We start with an antibody Fv that sits on a phage protein from Bacteroidales. Heavy CDR-H3 lies across the middle of the site, with the other heavy loops on one side and the light chain on the other.

The target sequence: MKIDFRKIKVKDYDDKEMCLDISKEVGDSFLRHTSDYGEFDYGHEIFHHGLVEVNAQNAKAIKCYMEQEHFLALIKKAVFPLLDEIINPKNKEDKK

The starting design: VH: QVQLVESGGGVVKPGGSLRVSCVVSGFTVSDYIMHWVRQAPGKGLEWVSSIYYDDDNINYAESVKGRFTISRDNAKNSLYLQMNSLRAEDTAVYYCARLQNPFKLSSPDSPWGQGTLVTVSS VL: QAVVTQPPSVSGAPGQRVIISCTGSGSNIRFLEAVHWYQQLPGTAPKLLIYGNNRRASGVPDRFSGSKSGTSASLAITGLQAEDEADYYCQSYDGNFLPVFGGGTKLTVL

Backbone model:
């Protein structure tokens, strides 16, 4: 599944929707926290291009590093549901 | 060492135009959300404009929309504000600044330039 | 829309504690998330003091502290010194994540 971190849709308390570019912030979270060369390169792609393939492994990494970088709750409410569907697609197939 | 240096301020008549510049060293201007903030003599700080990383997201205060244009030259690591149809109420010191990132609790630094004075006078 | 209000002035004697308040209007949801504080000495550019409600910027002494409660934020200055005489601004965001500055507070050291 592809996610474009240059085009994240966020709603405020008044349900006004806006499109935000958080690609630099998300990519930088990998730079600051990863010890893995593959994740370093993945973060570099997010930082410069925004549009990346997301699987369960890197969705977990994105969540972890965004938490460590103290992203605002409003931003996490827009992003984490997208990542959680990739990590645990309960409504599609029963794996347990 | 981080430095932001504004220039291009001066005296201009109402209805005139002026371009102010900000030359940045110590960080890459395209890696940050950059802002213009102004301060009228004896008054408070007023946000004027912001430019995001990819030039797709540019924002203006309502008081300057349609008259001011923010831009960036990555080769010169510089930020610009083109000011047209100037009015007396645009008289201010204009600062370029790297403000705190609005999406996360982040930086212990928020560098500002020293400002450039724009005076709109008959 | 988003309005950030500060008292126009506060004063204190050397060694005292002063508190500068910053209040957002009820629909300013970004005010609840992050408030930043700047010091502006006479004739100079603003300098970051506090970011993210309560975190001190680089080189800022621990006698400066920030807090937030509900729709209000506070900058506290203890051990007041003559060089603290300045204008102080809080800054938050409107609903579009655009910066909003408070009107500023002039601190006078008596």
């Amino acid at each position: 599944m592809k996610i474009d971190f240059r085009k994240i849709k966020v709603k405020d308390y008044d349900d006004k929707e806006m499109c935000l570019d958080i690609s630099k912030e998300v990519g930088d979270s990998f730079l600051r926290h990863t010890s893995d060369y593959g994740e370093f390169d993945y973060g570099h792609e997010i930082f410069h291009h925004g549009l990346v393939e997301v699987n369960a492994q890197n969705a977990k990494a994105i969540k972890c590093y965004m938490e460590q970088e103290h992203f605002l709750a409003l931003i996490k409410k827009a992003v984490f549901p997208l990542l959680d569907e990739i990590i645990n697609p309960k409504n599609k197939e029963d794996k347990k | 060492q981080v430095q932001l240096v504004e220039s291009g301020g001066g005296v201009v008549k109402p209805g005139g135009s002026l371009r102010v510049s900000c030359v940045v060293s110590g960080f890459t201007v395209s890696d940050y959300i950059m802002h213009w903030v102004r301060q009228a003599p004896g008054k408070g700080l007023e946000w004027v404009s912001s430019i995001y990383y990819d030039d797709d997201n540019i924002n203006y205060a309502e008081s300057v929309k349609g008259r001011f244009t923010i831009s960036r030259d990555n080769a010169k690591n510089s930020l610009y504000l083109q000011m047209n149809s100037l009015r007396a109420e645009d008289t201010a010191v204009y600062y370029c600044a790297r403000l705190q990132n609005p999406f996360k609790l982040s930086s212990p630094d928020s560098p500002w330039g020293q400002g450039t004075l724009v005076t709109v006078s008959s | 829309q988003a309005v950030v209000t500060q008292p126009p002035s506060v004063s204190g004697a050397p060694g005292q504690r002063v508190i500068i308040s910053c209040t957002g209007s009820g629909s300013n949801i970004r005010f609840l998330e992050a408030v930043h504080w700047y010091q502006q000495l006479p004739g100079t550019a603003p300098k970051l003091l506090i970011y993210g409600n309560n975190r001190r910027a680089s080189g800022v002494p621990d006698r400066f502290s920030g807090s937030k409660s509900g729709t209000s934020a506070s900058l506290a200055i203890t051990g007041l010194q003559a060089e603290d005489e300045a204008d102080y601004y809080c800054q938050s965001y409107d609903g579009n994540f655009l910066p909003v500055f408070g009107g500023g507070t002039k601190l006078t050291v008596l």

Numbering runs sequentially along each chain. All structures and binding effects here are model predictions, and experiments might show something different.

In CDR-H3, heavy F103 nestles among target L20, I22, E25 and I75, while heavy K104 pairs with target E69. Heavy Y53 and N101 hydrogen-bond to target E25, and light F97 covers target M18, L20 and L74.

Our first step is heavy D31Y, in CDR-H1, where the aspartate forms a salt bridge with target K24 and leans on F47. The predicted interface becomes neither stronger nor weaker, so the start remains our best design so far, the incumbent. Tyrosine keeps neither contact, suggesting that the salt bridge contributes little.

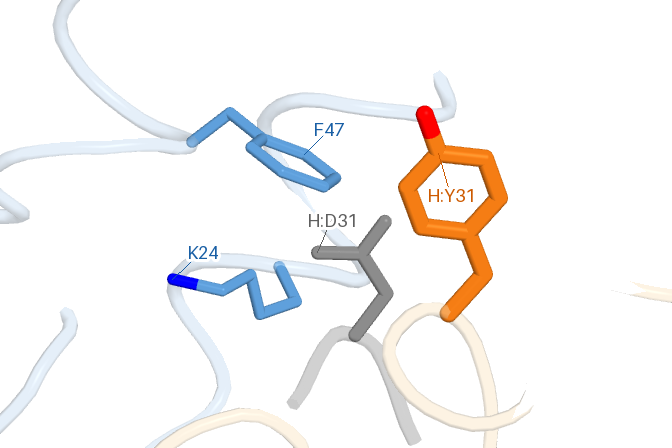
Heavy D31Y near target K24 and F47, with the old side chain gray, the new one orange and target residues blue. Throughout, dashed lines are the polar contacts of just the one model drawn; the text counts only contacts that most of the models share.

Heavy D31N replaces the same aspartate, beside target K24 and F47. It is expected to raise affinity, and we carry it forward. Asparagine gives up the salt bridge but stays against F47, so a small neutral group may suit this mostly acidic neighbourhood.

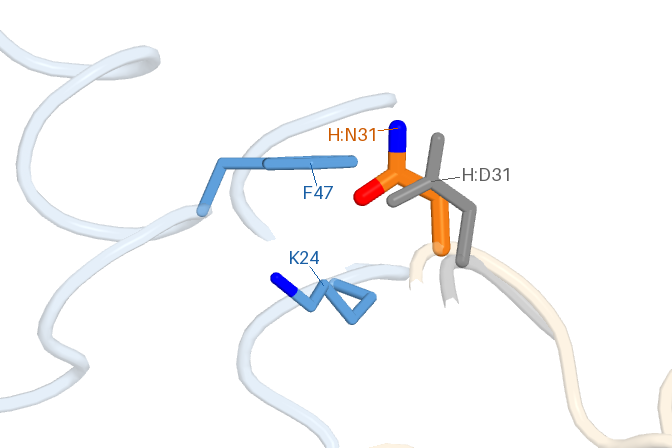
Heavy D31N near target K24 and F47.

Next comes heavy Q100P/K104R with light E33D. Heavy Q100 has no lasting contact, heavy K104 bridges to target D28 and E69, and light E33 touches target L72. Predicted affinity is greatly improved, and this becomes the incumbent. Arginine keeps the salt bridges, lies against both acids and hydrogen-bonds to the target E25 backbone. Light D33 leaves L72, while heavy S106 gains a hydrogen bond to target E69, and light R55 to target H70. Arginine's broad charged tip plausibly suits the acids, and proline may stiffen the loop, but we cannot divide the credit.

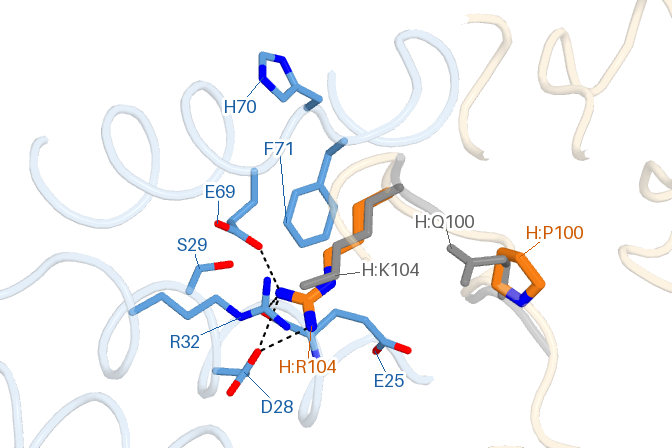
Heavy K104R/Q100P with target E25, D28, S29, R32, E69, H70 and F71.

Light A57P changes a CDR-L2 residue that stays clear of the target. The modelled interface is about as strong as before, and the incumbent stays. Proline makes no contact either.

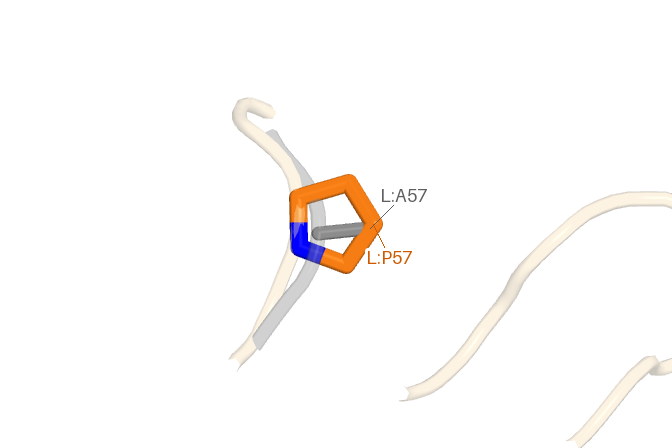
Light A57P, with no target residue close enough to draw.

Light N96G, in CDR-L3, replaces an asparagine that hydrogen-bonds to target K16. It is expected to leave affinity intact, and is not adopted. Glycine only grazes target M18, so that bond seems dispensable.

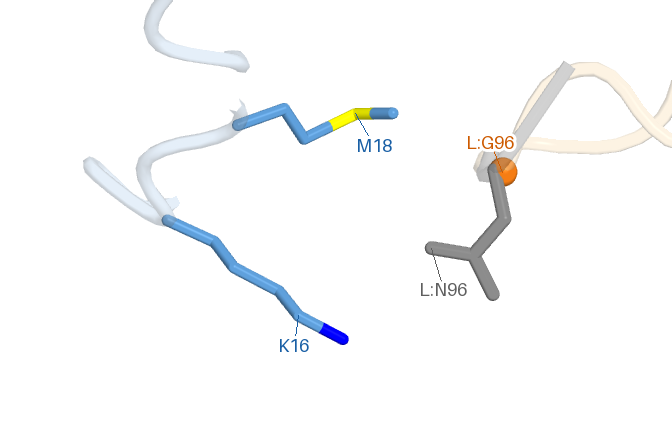
Light N96G near target K16 and M18.

Light L32F enlarges a CDR-L1 residue that just brushes target L72. Predicted affinity is essentially unaltered, and we keep leucine. The ring finds no stable partner.

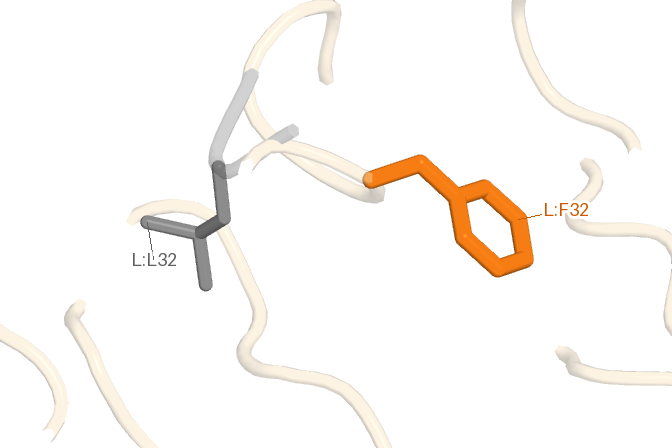
Light L32F, with the old binder laid onto the new pose and no target residue close enough to draw.

Now take heavy Y53F/R104A/S106K. Y53 lies along target D21, K24 and E25, R104 pairs with target D28 and E69, and S106 hydrogen-bonds to target E69 and R32. The predicted interface becomes far weaker, and the incumbent stands. The model cannot place this binder reliably, perhaps because the substitutions remove several groups that bond to the target's acids.

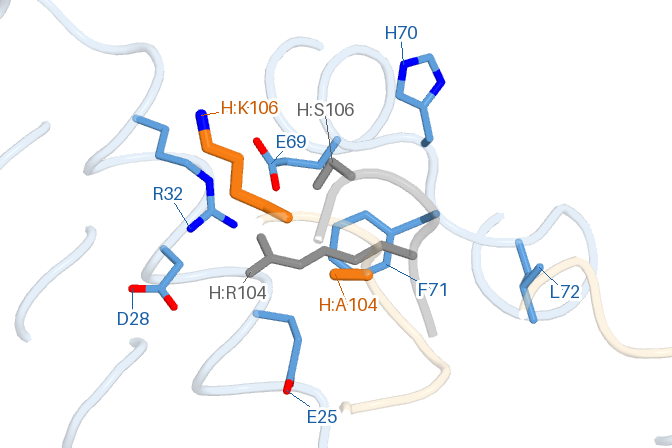
Heavy R104A/S106K with target E25, D28 and E69 among nearby residues.

Heavy Y53F/R104M/S106A revisits those positions and their bonds to target E25, D28 and E69. It is expected to lower affinity sharply, and is dropped. The pose is again uncertain. Methionine offers length without charge, so nonpolar bulk apparently cannot replace this polar network.

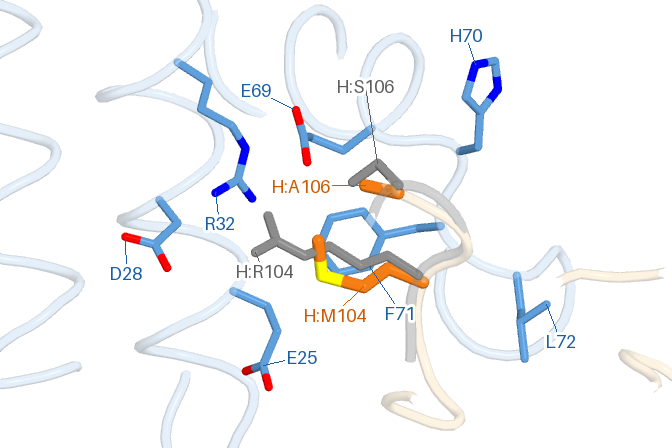
Heavy R104M/S106A with target E25, D28 and E69 among nearby residues.

We turn to light A34G/R55K/N96G. A34 is out of contact, R55 hydrogen-bonds to target H70, and N96 to target K16. Predicted affinity is improved, giving a new incumbent. Both bonds go, yet light F97 now also reaches target L72. Smaller side chains may let the light chain settle closer. N96G alone made little difference, so the gain probably needs at least one of its companions.

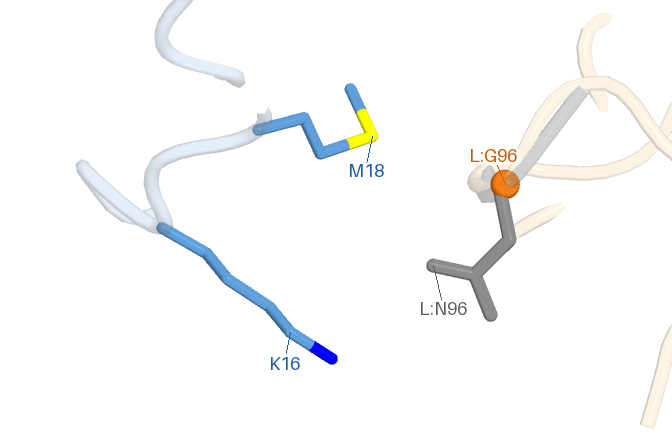
Light N96G, from the combined substitution, near target K16 and M18.

In heavy N31D/D56S/R104Y, N31 rests on target F47, D56 has no partner, and R104 engages target D28, S29 and E69. The modelled interface becomes much weaker, so the incumbent stays. Heavy D31 recovers its bridge to target K24 and heavy Y104 hydrogen-bonds to target R32, but the bridges to D28 and E69 vanish, and light F97 leaves target L72. The lost positive charge is a likely cause.

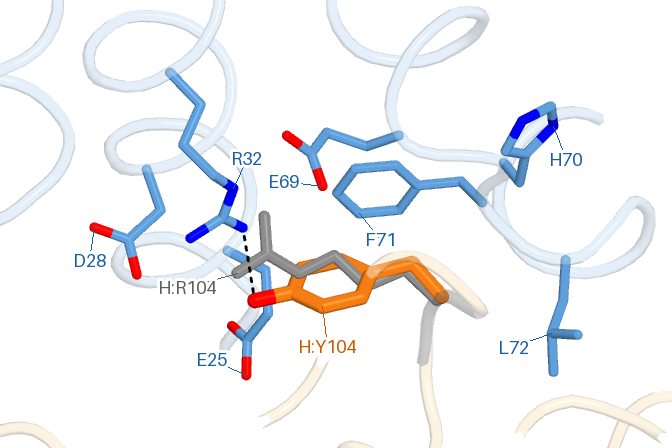
Heavy R104Y with target D28, R32 and E69 among nearby residues.

Next is heavy Y53Q/N101T with light G95D. Both heavy residues hydrogen-bond to target E25, while light G95 skims target M18. The set is expected to cut affinity severely, and we leave it. Threonine preserves its bond and aspartate still skims M18, but glutamine loses E25 and hardly reaches target D21 and K24. Heavy N31 gains target K24, while heavy R104 loosens against target D28. The missing tyrosine may matter most.

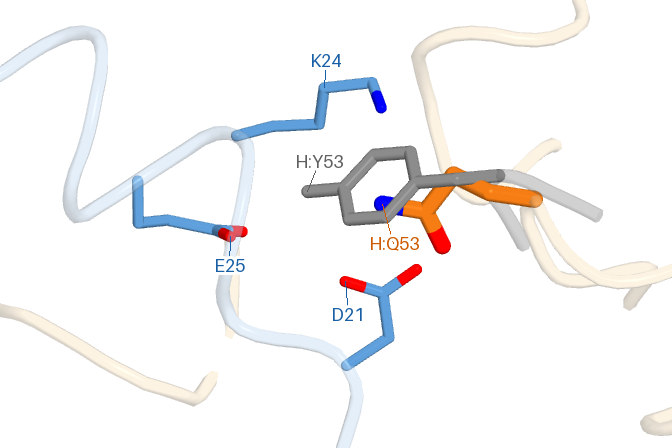
Heavy Y53Q with target D21, K24 and E25.

Heavy F103L/R104L with light F97L replaces the arginine between the target's acids and both rings on the hydrophobic patch around target L20. Predicted affinity is badly compromised, and the incumbent remains. No reliable pose emerges. Leucine may underfill the patch, though the lost charge could be enough by itself.

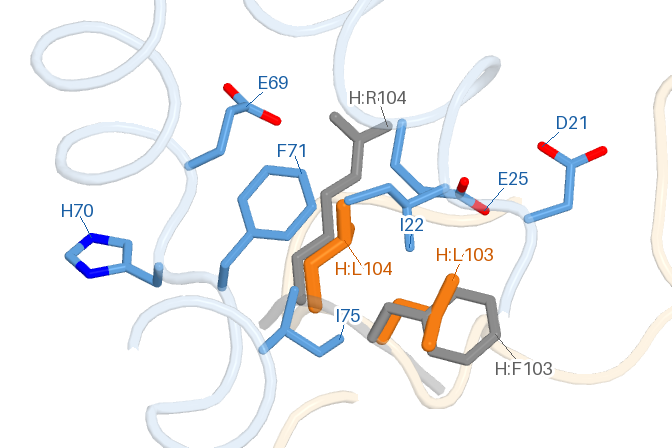
Heavy F103L/R104L with target I22, E25, E69 and I75 among nearby residues.

Consider heavy I33Q/Y53I with light F97A. Heavy I33 makes no contact, heavy Y53 bonds to target E25, and light F97 spans target M18, L20, L72 and L74. The predicted interface is far weaker, and we move on without it. Placement is uncertain, plausibly because both flanks lose an aromatic ring.

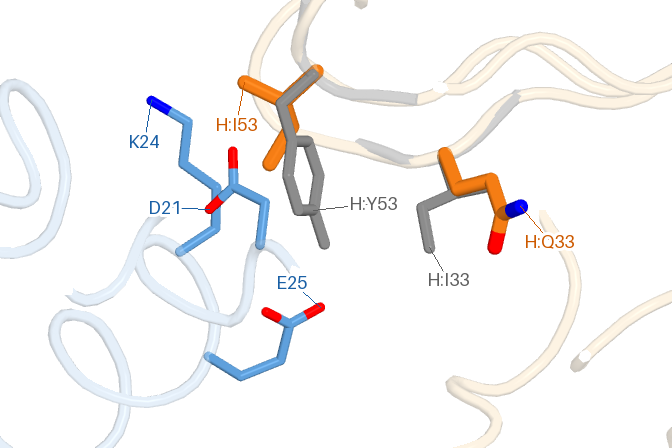
Heavy Y53I/I33Q, laid onto the earlier design's pose, with target D21, K24 and E25.

Heavy N101F with light G96Y/F97M alters a hydrogen-bond donor to target E25, a glycine grazing target M18, and the ring on the hydrophobic patch. Affinity is expected to fall steeply, so the incumbent holds. The model finds no dependable arrangement. Phenylalanine cannot donate that bond, and the new rings may crowd the interface.

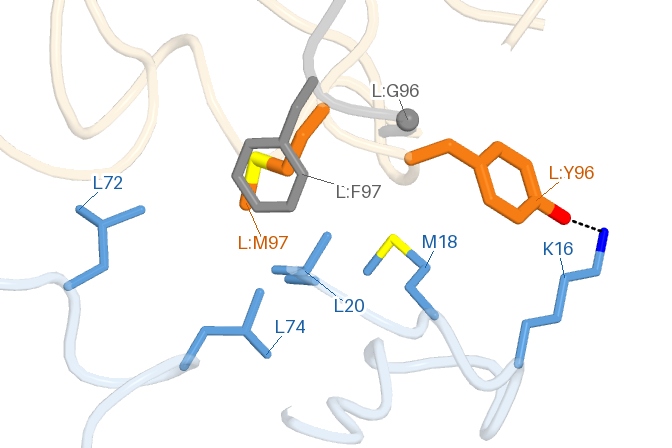
Light F97M/G96Y with target K16, M18, L20, L72 and L74.

Heavy I33V/R104Y with light F97S changes the noncontacting isoleucine, the arginine at target D28 and E69, and the ring over target L20. Predicted affinity is greatly reduced, and the set is discarded. The pose is unresolved, whereas an earlier Y104 design with light F97 could be placed, hinting that the ring helps seat the binder.

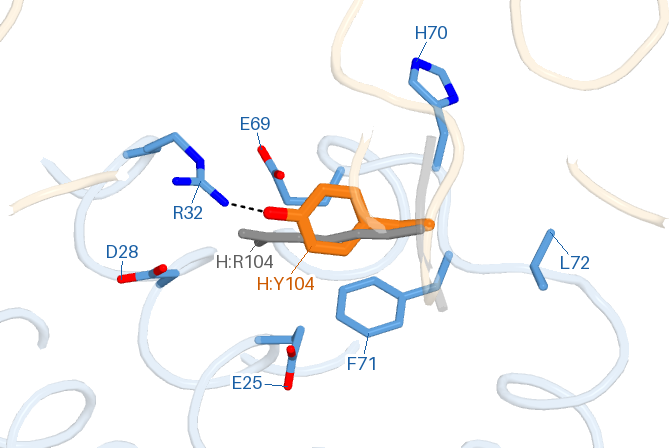
Heavy R104Y with target E25, D28 and E69 among nearby residues.

Then comes heavy D54Y/R104N with light G95Y. Heavy D54 sits near the like charge of target D21, heavy R104 holds its salt bridges, and light G95 brushes target M18. The computed interface becomes far weaker, and the incumbent stays. Heavy Y54 reaches target R6 and light Y95 adds little. Heavy N104 retains only target F71, and heavy S106 loses target E69. Asparagine is probably too short, and lacks the charge.

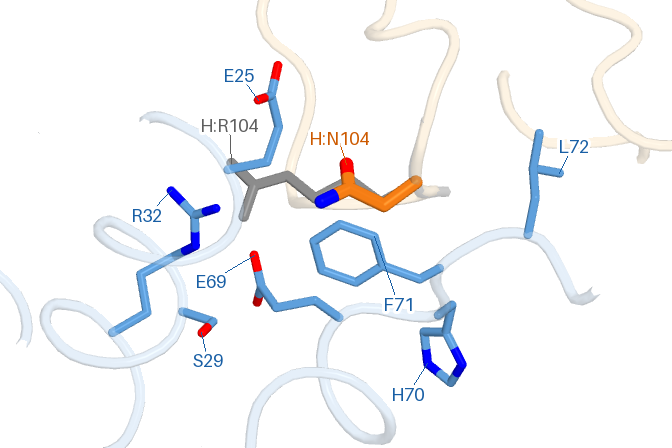
Heavy R104N with target E25, E69 and F71 among nearby residues.

Heavy N31D/Y53R with light G95R changes the residues beside target F47, E25 and M18, respectively. It is expected to lower affinity, and is not kept. Yet salt bridges appear: heavy D31 to target K24, heavy R53 to target E25, and light R95 to target D12 and D14. Meanwhile, heavy R104 loosens against target D28 and light F97 leaves target L72. Exposed ion pairs may not repay a poorer central fit.

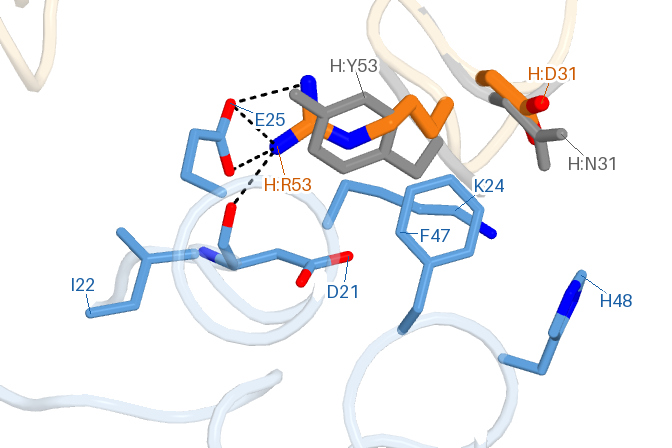
Heavy Y53R/N31D with target K24, E25 and F47 among nearby residues.

The best design overall carries heavy D31N/Q100P/K104R and light E33D/A34G/R55K/N96G. It is predicted to bind far better than the start, with a confidently modelled interface in which light D33 touches target L72.

Its sequence: VH: QVQLVESGGGVVKPGGSLRVSCVVSGFTVSNYIMHWVRQAPGKGLEWVSSIYYDDDNINYAESVKGRFTISRDNAKNSLYLQMNSLRAEDTAVYYCARLPNPFRLSSPDSPWGQGTLVTVSS VL: QAVVTQPPSVSGAPGQRVIISCTGSGSNIRFLDGVHWYQQLPGTAPKLLIYGNNKRASGVPDRFSGSKSGTSASLAITGLQAEDEADYYCQSYDGGFLPVFGGGTKLTVL

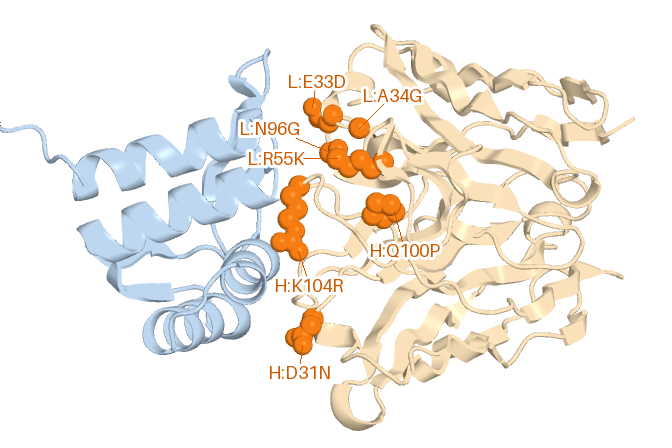
The final complex, target pale blue and binder pale orange, with side chains that differ from the start as orange spheres.

So what does this target want? The predictions favor a long, positive side chain at heavy 104, arginine in the best design, between target D28 and E69, supported by serine at heavy 106. They favor tyrosine at heavy 53 and a small hydrogen-bond donor at heavy 101 for target E25. They favor phenylalanines at heavy 103 and light 97 on the hydrophobic patch, with the CDR-H3 backbone bonded to target H70 and L72. Most of these preferences are inferred from combined substitutions, while asparagine at heavy 31, against target F47, has support on its own. The predictions argue against neutralizing heavy 104, giving up those aromatic rings, or chasing salt bridges at the rim at the expense of the centre.